A nanobody against a DUF4156 domain-containing protein

The surface this nanobody covered was mostly β-strand, with neighbouring loops and one side chain from a helix. It belonged to a DUF4156 domain-containing protein from Gammaproteobacteria. All the structures and binding effects here came from computation, and none from measurement.

The target sequence was: MQNFRLIFLSLLIWGTFGCNEKPTDIITCNGTVSEGSIWVSISNNNQVTIGSSQFSESLLRSKHRLVKQSCESVIVMIQADKSAKNKVVYDTIQTIKAMGYQVAQ

The starting nanobody was: QVQLQESGGGLVQPGGSLRLSCAASGSISSFFQIGWYRQAPGKQREQVATIYKRGSIYYADSVKGRFTISRDNAKNTVYLQMNSLKPEDTAVYYCNAVWRVSSDDYEFSWGQGTQVTVSS

Backbone model:
Amino acid sequence: MQNFRLIFLSLLIWGTFGCNEKPTDIITCNGTVSEGSIWVSISNNNQVTIGSSQFSESLLRSKHRLVKQSCESVIVMIQADKSAKNKVVYDTIQTIKAMGYQVAQ
Amino acid sequence: QVQLQESGGGLVQPGGSLRLSCAASGSISSFFQIGWYRQAPGKQREQVATIYKRGSIYYADSVKGRFTISRDNAKNTVYLQMNSLKPEDTAVYYCNAVWRVSSDDYEFSWGQGTQVTVSS
Repeated sequence: MQNFRLIFLSLLIWGTFGCNEKPTDIITCNGTVSEGSIWVSISNNNQVTIGSSQFSESLLRSKHRLVKQSCESVIVMIQADKSAKNKVVYDTIQTIKAMGYQVAQ
Repeated sequence: QVQLQESGGGLVQPGGSLRLSCAASGSISSFFQIGWYRQAPGKQREQVATIYKRGSIYYADSVKGRFTISRDNAKNTVYLQMNSLKPEDTAVYYCNAVWRVSSDDYEFSWGQGTQVTVSS
């Protein structure tokens, strides 16, 4: 007897997991644009990310270097979940400020 | 905190036009940057157009030549004129503004969003 497995539409919930409110991690400057933004996210479980990657100072510098050819300056935008720990948010902001960036939260 | 209210979304046929408005509760002449993002179902929110403090303007490649961002400081309003609309422009459109709150601190705000649907 061949067991017929139903592929549940619940396995197709992958499309619903793709609903993100977070902006893309890098804004590419073009031509005449001299300013840009880099988004840093802090999740409800205190994961600090740029896009899908874990935050680090080297990652932020590499993202900035990618856009530097077109962007003379960037502001770093911190999108933190309401339940993120205040210490994690504060430490992230201070790290980025110490690197010489302007930060918006 | 600055509050932002989007309006002007709706249903439009391909090739049509819409103008979005973002009304701010504070003076937009003092904002650091203000602009539009959009989020389509199943996608991440992406930047569409932004006016920066020094007057430069960003447009995403997918909208260049079709969309125009502008502002009216007297009305504290930023506009997005969307022409030659395509089904792939279907999204919730969000206003975002960045404000200086002290000598070394900035804050940003999101609006609640306005739905744009491009469909025959």

Numbering runs sequentially along each chain, without an antibody scheme. Every substitution was in the binder, and each variant was built on and compared with the best design so far, the incumbent.

We begin with F32Y and F108L. In CDR1, F32 lay against target I75. In CDR3, F108 covered target W39, M77, I78, Q79, A104 and Q105, and paired its backbone with Q105. The predicted effect on affinity was severely detrimental. No reliable pose emerged, perhaps because leucine could not fill the space of the ring.

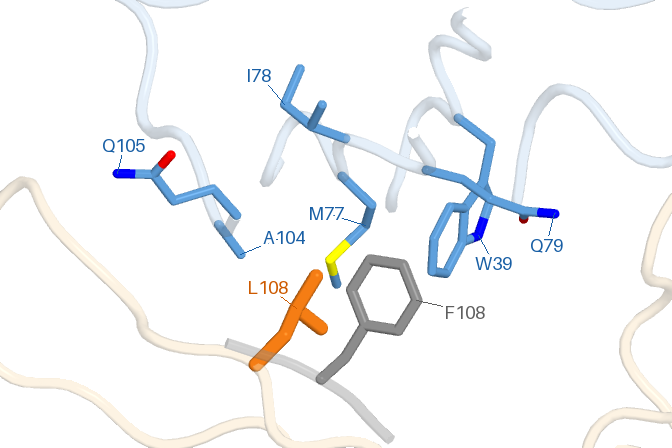
F108L beside target W39, M77 and Q105, with the old side chain gray, the new one orange and target residues blue. In every panel, a dashed line is a polar contact in that particular model; the text counts only contacts that most of the models share.

Next came F32K and Y106R. F32 touched target I75, while Y106 in CDR3 rested on target I75, Q102, V103 and A104, hydrogen-bonding to Q102 and to the backbone of Q105. The model suggested far lower affinity. It could not place the binder with confidence, plausibly because two charges had replaced rings around a hydrophobic residue.

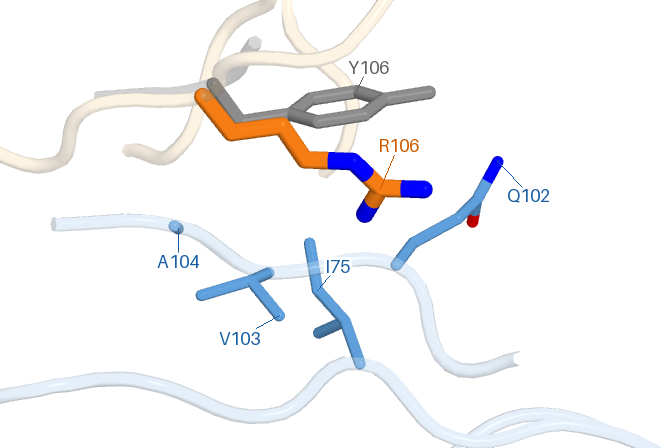
Y106R laid onto the earlier pose, near target I75, Q102, V103 and A104.

V98L was then combined with F108L. Both original CDR3 residues contacted target M77. The predicted consequence was greatly weakened binding. With the pose again uncertain, suspicion fell on the recurring F108L, although it was never tested alone.

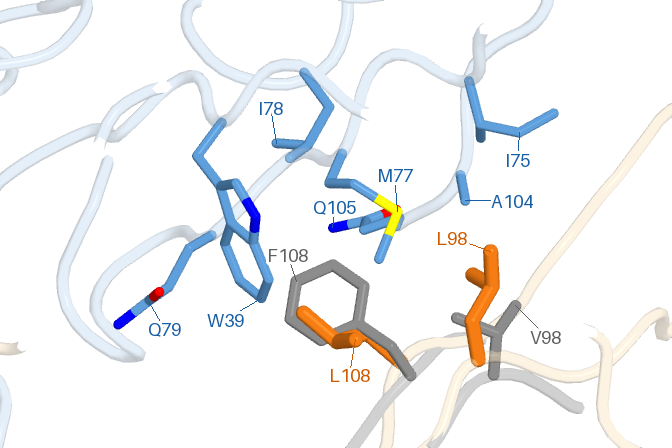
F108L and V98L around target W39, I75 and M77.

Y52Q and Y106D replaced the CDR2 ring on target E35 and G36 and the CDR3 ring on target I75. As far as predicted binding went, this was highly detrimental. No dependable complex formed, and a likely cost was putting aspartate on a partly nonpolar patch.

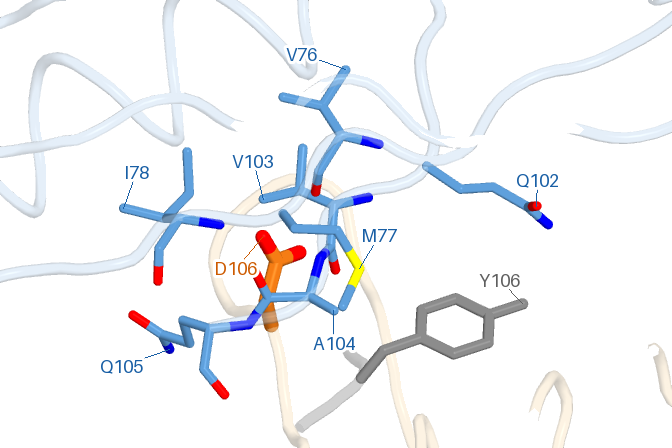
Y106D laid onto the earlier pose, near target Q102, V103 and A104.

In CDR2, S56K changed a serine that skimmed target T32 to E35, and Y58I changed a ring resting on target I27. On this prediction, binding would be weaker. K56 bonded to the backbone of target T32 and I58 met V33, but the binder's framework lost contacts with target K22, P23 and T24, which may have outweighed those gains.

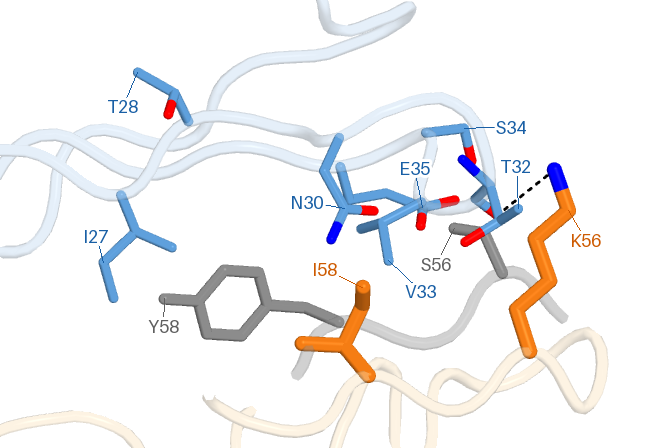
Y58I and S56K near target I27, T32 and V33.

K53A and Y106A trimmed a lysine that only brushed target E35 and the tyrosine spanning target Q102 to A104. Against the incumbent, predicted binding was far worse. The pose became unreliable, and losing the well-packed ring seemed the likelier cause.

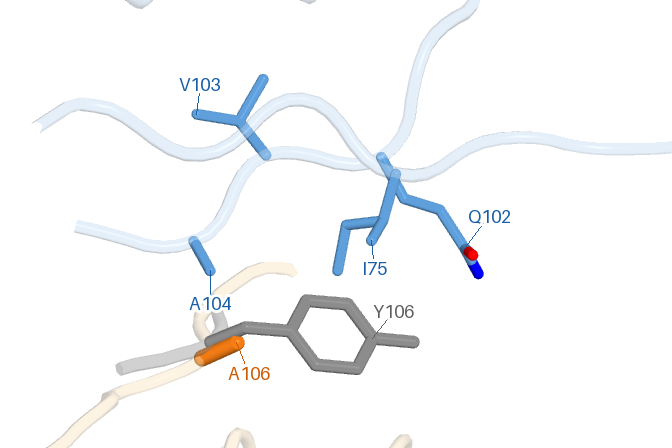
Y106A laid onto the earlier pose, beside target I75 and Q102 to A104.

Y106F removed the hydroxyl from that same ring, while E107R reversed a charge that grazed target A104 and Q105. The predicted effect was beneficial, and this variant became the incumbent. F106 kept its packing and backbone pairing without the bond to target Q102, and R107 settled against target Q105. In the framework, binder Q44 gained target T24, while binder Q39 and R45 lost hydrogen bonds. The ring apparently mattered more than its hydroxyl, but neither substitution could take sole credit.

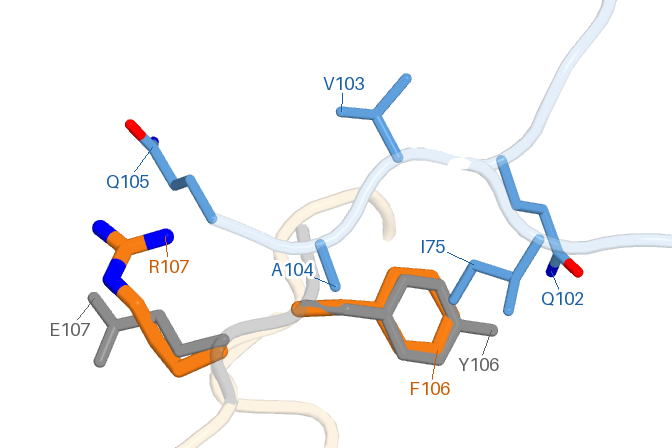
Y106F and E107R near target I75, Q102 and Q105, with the old binder laid onto the new pose.

V98A shortened the valine on target M77, and D104N neutralized a CDR3 residue whose backbone bonded to target K97. The model suggested much lower affinity. It found no convincing pose, possibly because alanine left a gap over the methionine.

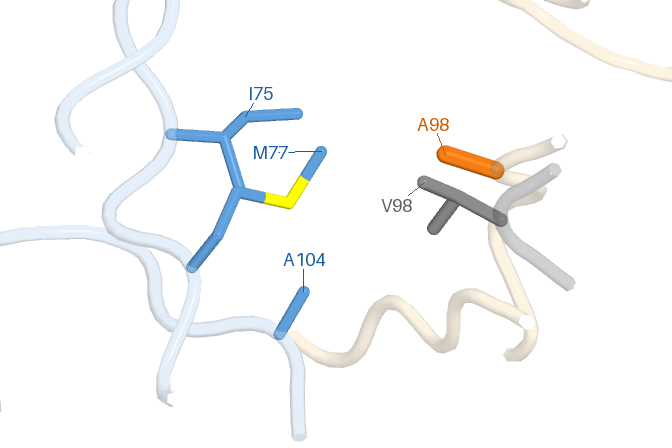
V98A near target I75, M77 and A104.

F32V and S56R altered the ring on target I75 and a serine now hydrogen-bonded to target E35. The computed consequence was weakened binding. The binder shifted, V32 met target E35, R56 met target S34, and binder Y52 lost its packing on E35. Valine may have been too short to hold I75.

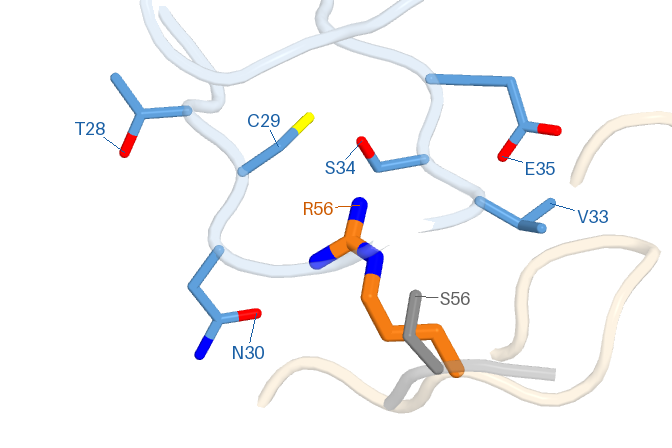
S56R near target V33, S34 and E35, with the old binder laid onto the new pose.

F32Y then came alone, adding a hydroxyl to the ring on target I75. For predicted binding it was beneficial, and it was carried forward. Y32 stayed on I75, while binder R45 and W110 lost contact with target P23, so the contacts did not explain the gain. The result did point to F108L as the trouble in their earlier pairing.

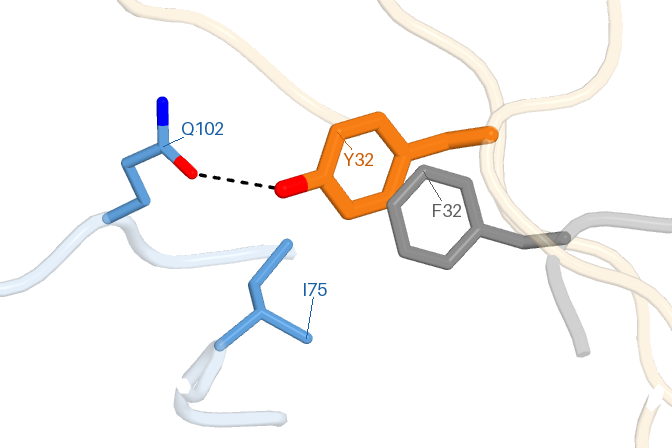
F32Y beside target I75 and Q102.

N96D changed a CDR3 asparagine at the edge of target W39. On this prediction, binding would be much weaker. This single substitution left no trustworthy pose, perhaps because a carboxylate beside the tryptophan was costly to shield from water.

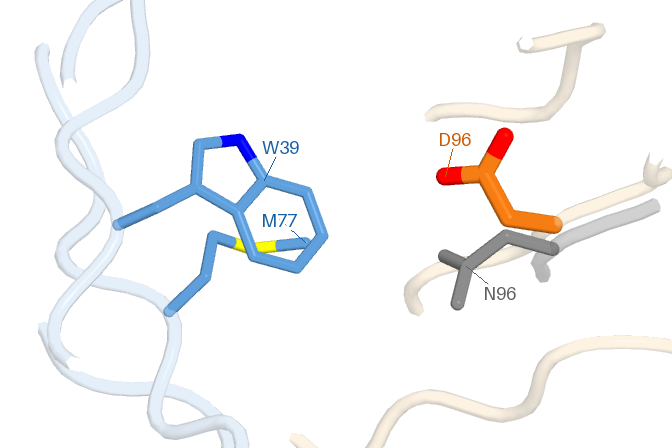
N96D near target W39 and M77.

Y52N replaced the ring on target V33 and E35, and F106Y restored the hydroxyl near target Q102. Compared with the incumbent, modelled binding was worse. In a shifted pose, N52 hydrogen-bonded to E35 but left V33, and Y106 regained its bond to Q102. The added bonds apparently could not repay the lost packing.

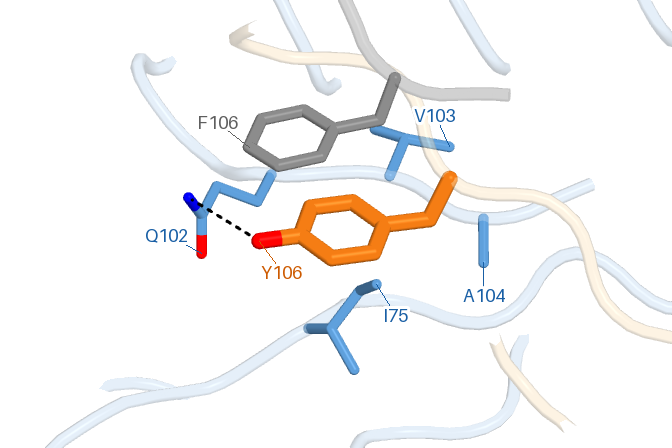
F106Y beside target I75, Q102, V103 and A104.

Q33I changed a CDR1 residue that by now had no steady contact, and Y58L changed a tyrosine grazing target V33. Essentially no effect on affinity was expected, and the incumbent stayed. I33 only brushed target I75, and L58 skimmed target I27, T28, N30 and V33, probably too lightly to matter.

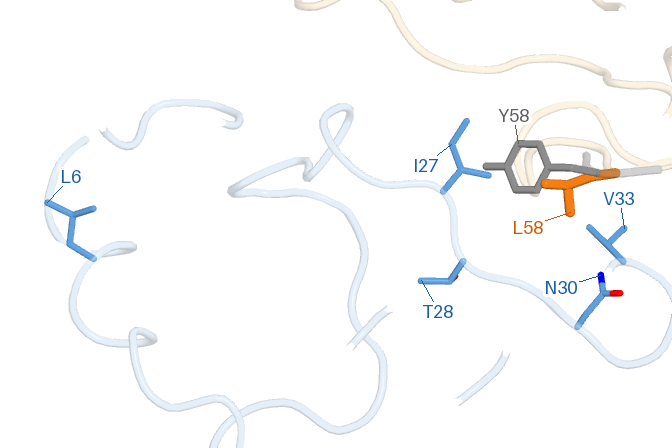
Y58L near target I27, T28, N30 and V33.

D104E lengthened a residue then without a steady partner, while F108D replaced the ring over target W39 and M77. The model suggested far lower affinity. No pose was convincing, as one might expect with a charge in that hydrophobic site.

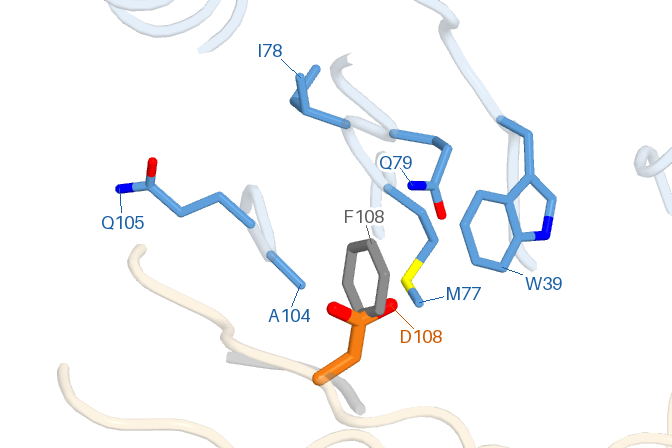
F108D laid onto the earlier pose, near target W39, M77 and Q79.

F106L and R107H altered the residues on target I75 and Q102 to A104, and on target Q105, respectively. The predicted consequence was weakened binding. H107 kept Q105 and binder R45 recovered backbone bonds, but L106 no longer packed against target V103, suggesting that leucine covered the patch less fully.

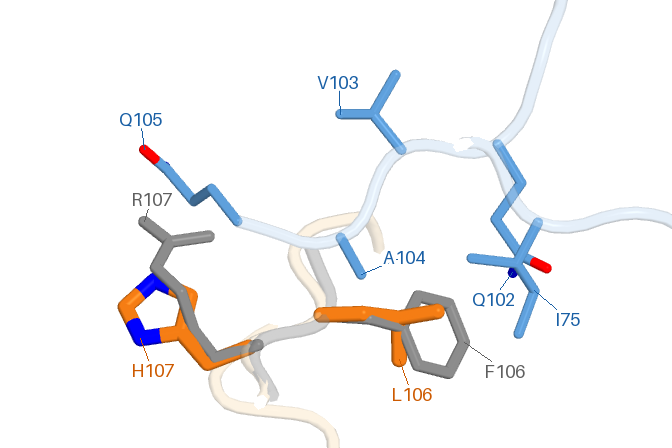
F106L and R107H near target I75, V103 and Q105, with the old binder laid onto the new pose.

D105E extended a CDR3 aspartate that had begun in a salt bridge with target K97 but now lacked a steady contact. For predicted binding it was about neutral, and it was not kept. E105 made the salt bridge, though competition from water may have left it worth little.

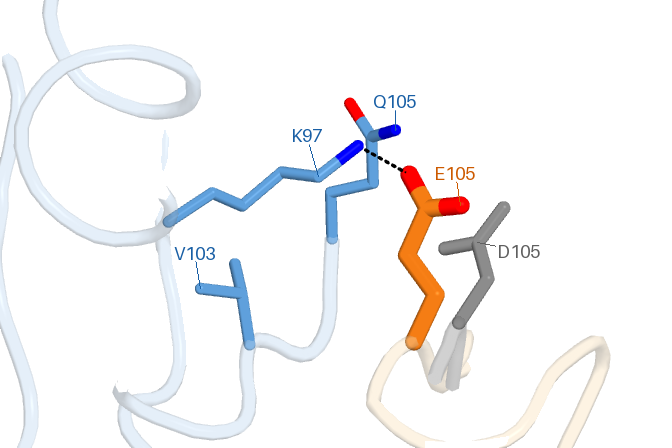
D105E near target K97, with the old binder laid onto the new pose.

Y58G removed the side chain grazing target V33, and F106V shrank the ring beside target I75 and V103. On this prediction, binding would be much weaker. The pose moved, G58 held no steady contact, and V106 lost V103, again consistent with a need for a ring at 106.

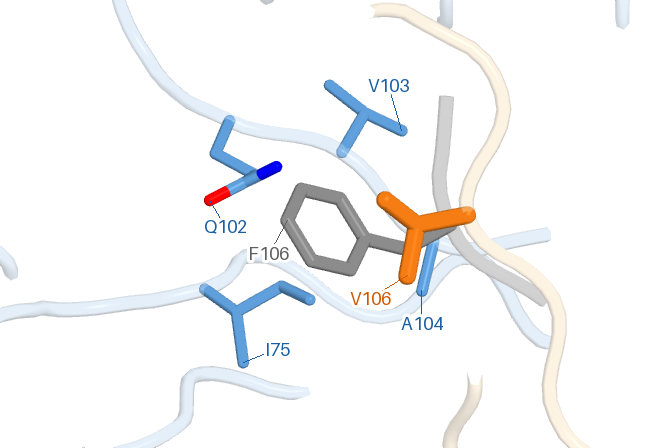
F106V near target I75 and Q102 to A104, with the old binder laid onto the new pose.

S56R was tried by itself, replacing a serine in light contact with target T32, V33 and E35. Relative to the incumbent, predicted binding was worse. R56 merely grazed target E72, suggesting that a long, charged side chain fitted here less well than serine.

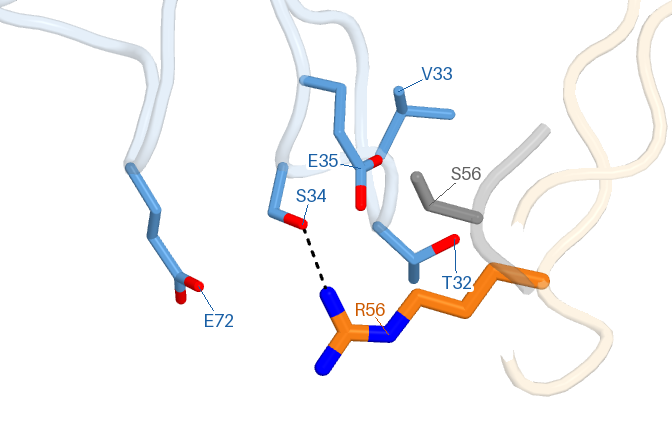
S56R among target T32, V33, E35 and E72.

Y58L was paired with D104G, changing the tyrosine that grazed target V33 and an aspartate with no steady partner. The predicted effect was beneficial, and both were kept. L58 packed against V33, and G104 formed a backbone hydrogen bond with target V103. Glycine's flexibility may have allowed that pairing, and the earlier neutral variant containing Y58L hinted at a role for D104G without isolating it.

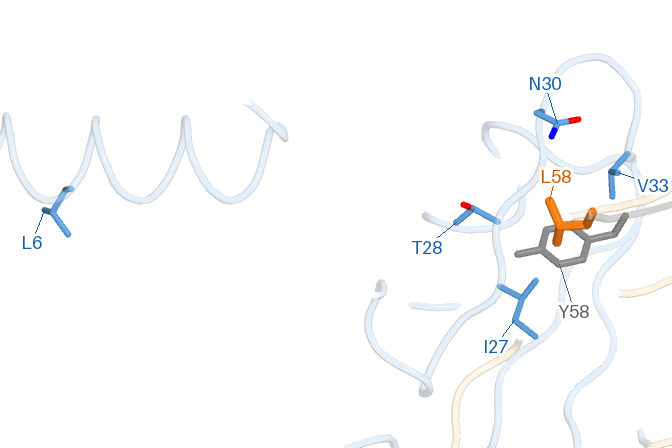
Y58L near target I27, N30 and V33.

That variant was the best overall, carrying F32Y, Y58L, D104G, Y106F and E107R. It had a confidently modelled interface and far better predicted binding than the start.

Its sequence was: QVQLQESGGGLVQPGGSLRLSCAASGSISSFYQIGWYRQAPGKQREQVATIYKRGSILYADSVKGRFTISRDNAKNTVYLQMNSLKPEDTAVYYCNAVWRVSSGDFRFSWGQGTQVTVSS

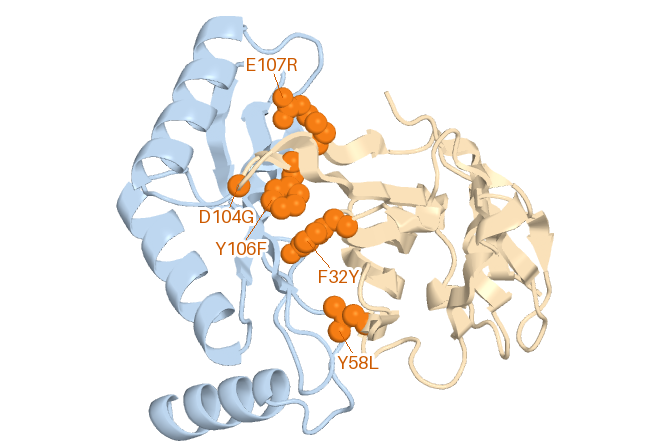
The final complex, with the target pale blue, the binder pale orange and side chains that differ from the start as orange spheres.

What the predictions favored, above all, was a CDR3 pairing its backbone with target V103 and Q105 while presenting two aromatic rings. Binder F108 covered target W39 and M77, and F106 covered target I75 and Q102 to A104. Around them sat V98 on target M77, R107 on target Q105 and a flexible G104. Tyrosine was preferred at binder 32, where it finally packed on target I75 and E35 and hydrogen-bonded to target S73. In CDR2, Y52, a small S56 and a hydrophobic L58 gathered around target V33, while framework Y37 and W110 held target W39.

The predictions argued against smaller or charged replacements for the rings at binder 32, 106 and 108, though those were only tested in pairs. They also disfavored aspartate at 96 and long basic residues at 56. On this surface, they favored preserving close packing over adding a hydrogen bond or salt bridge.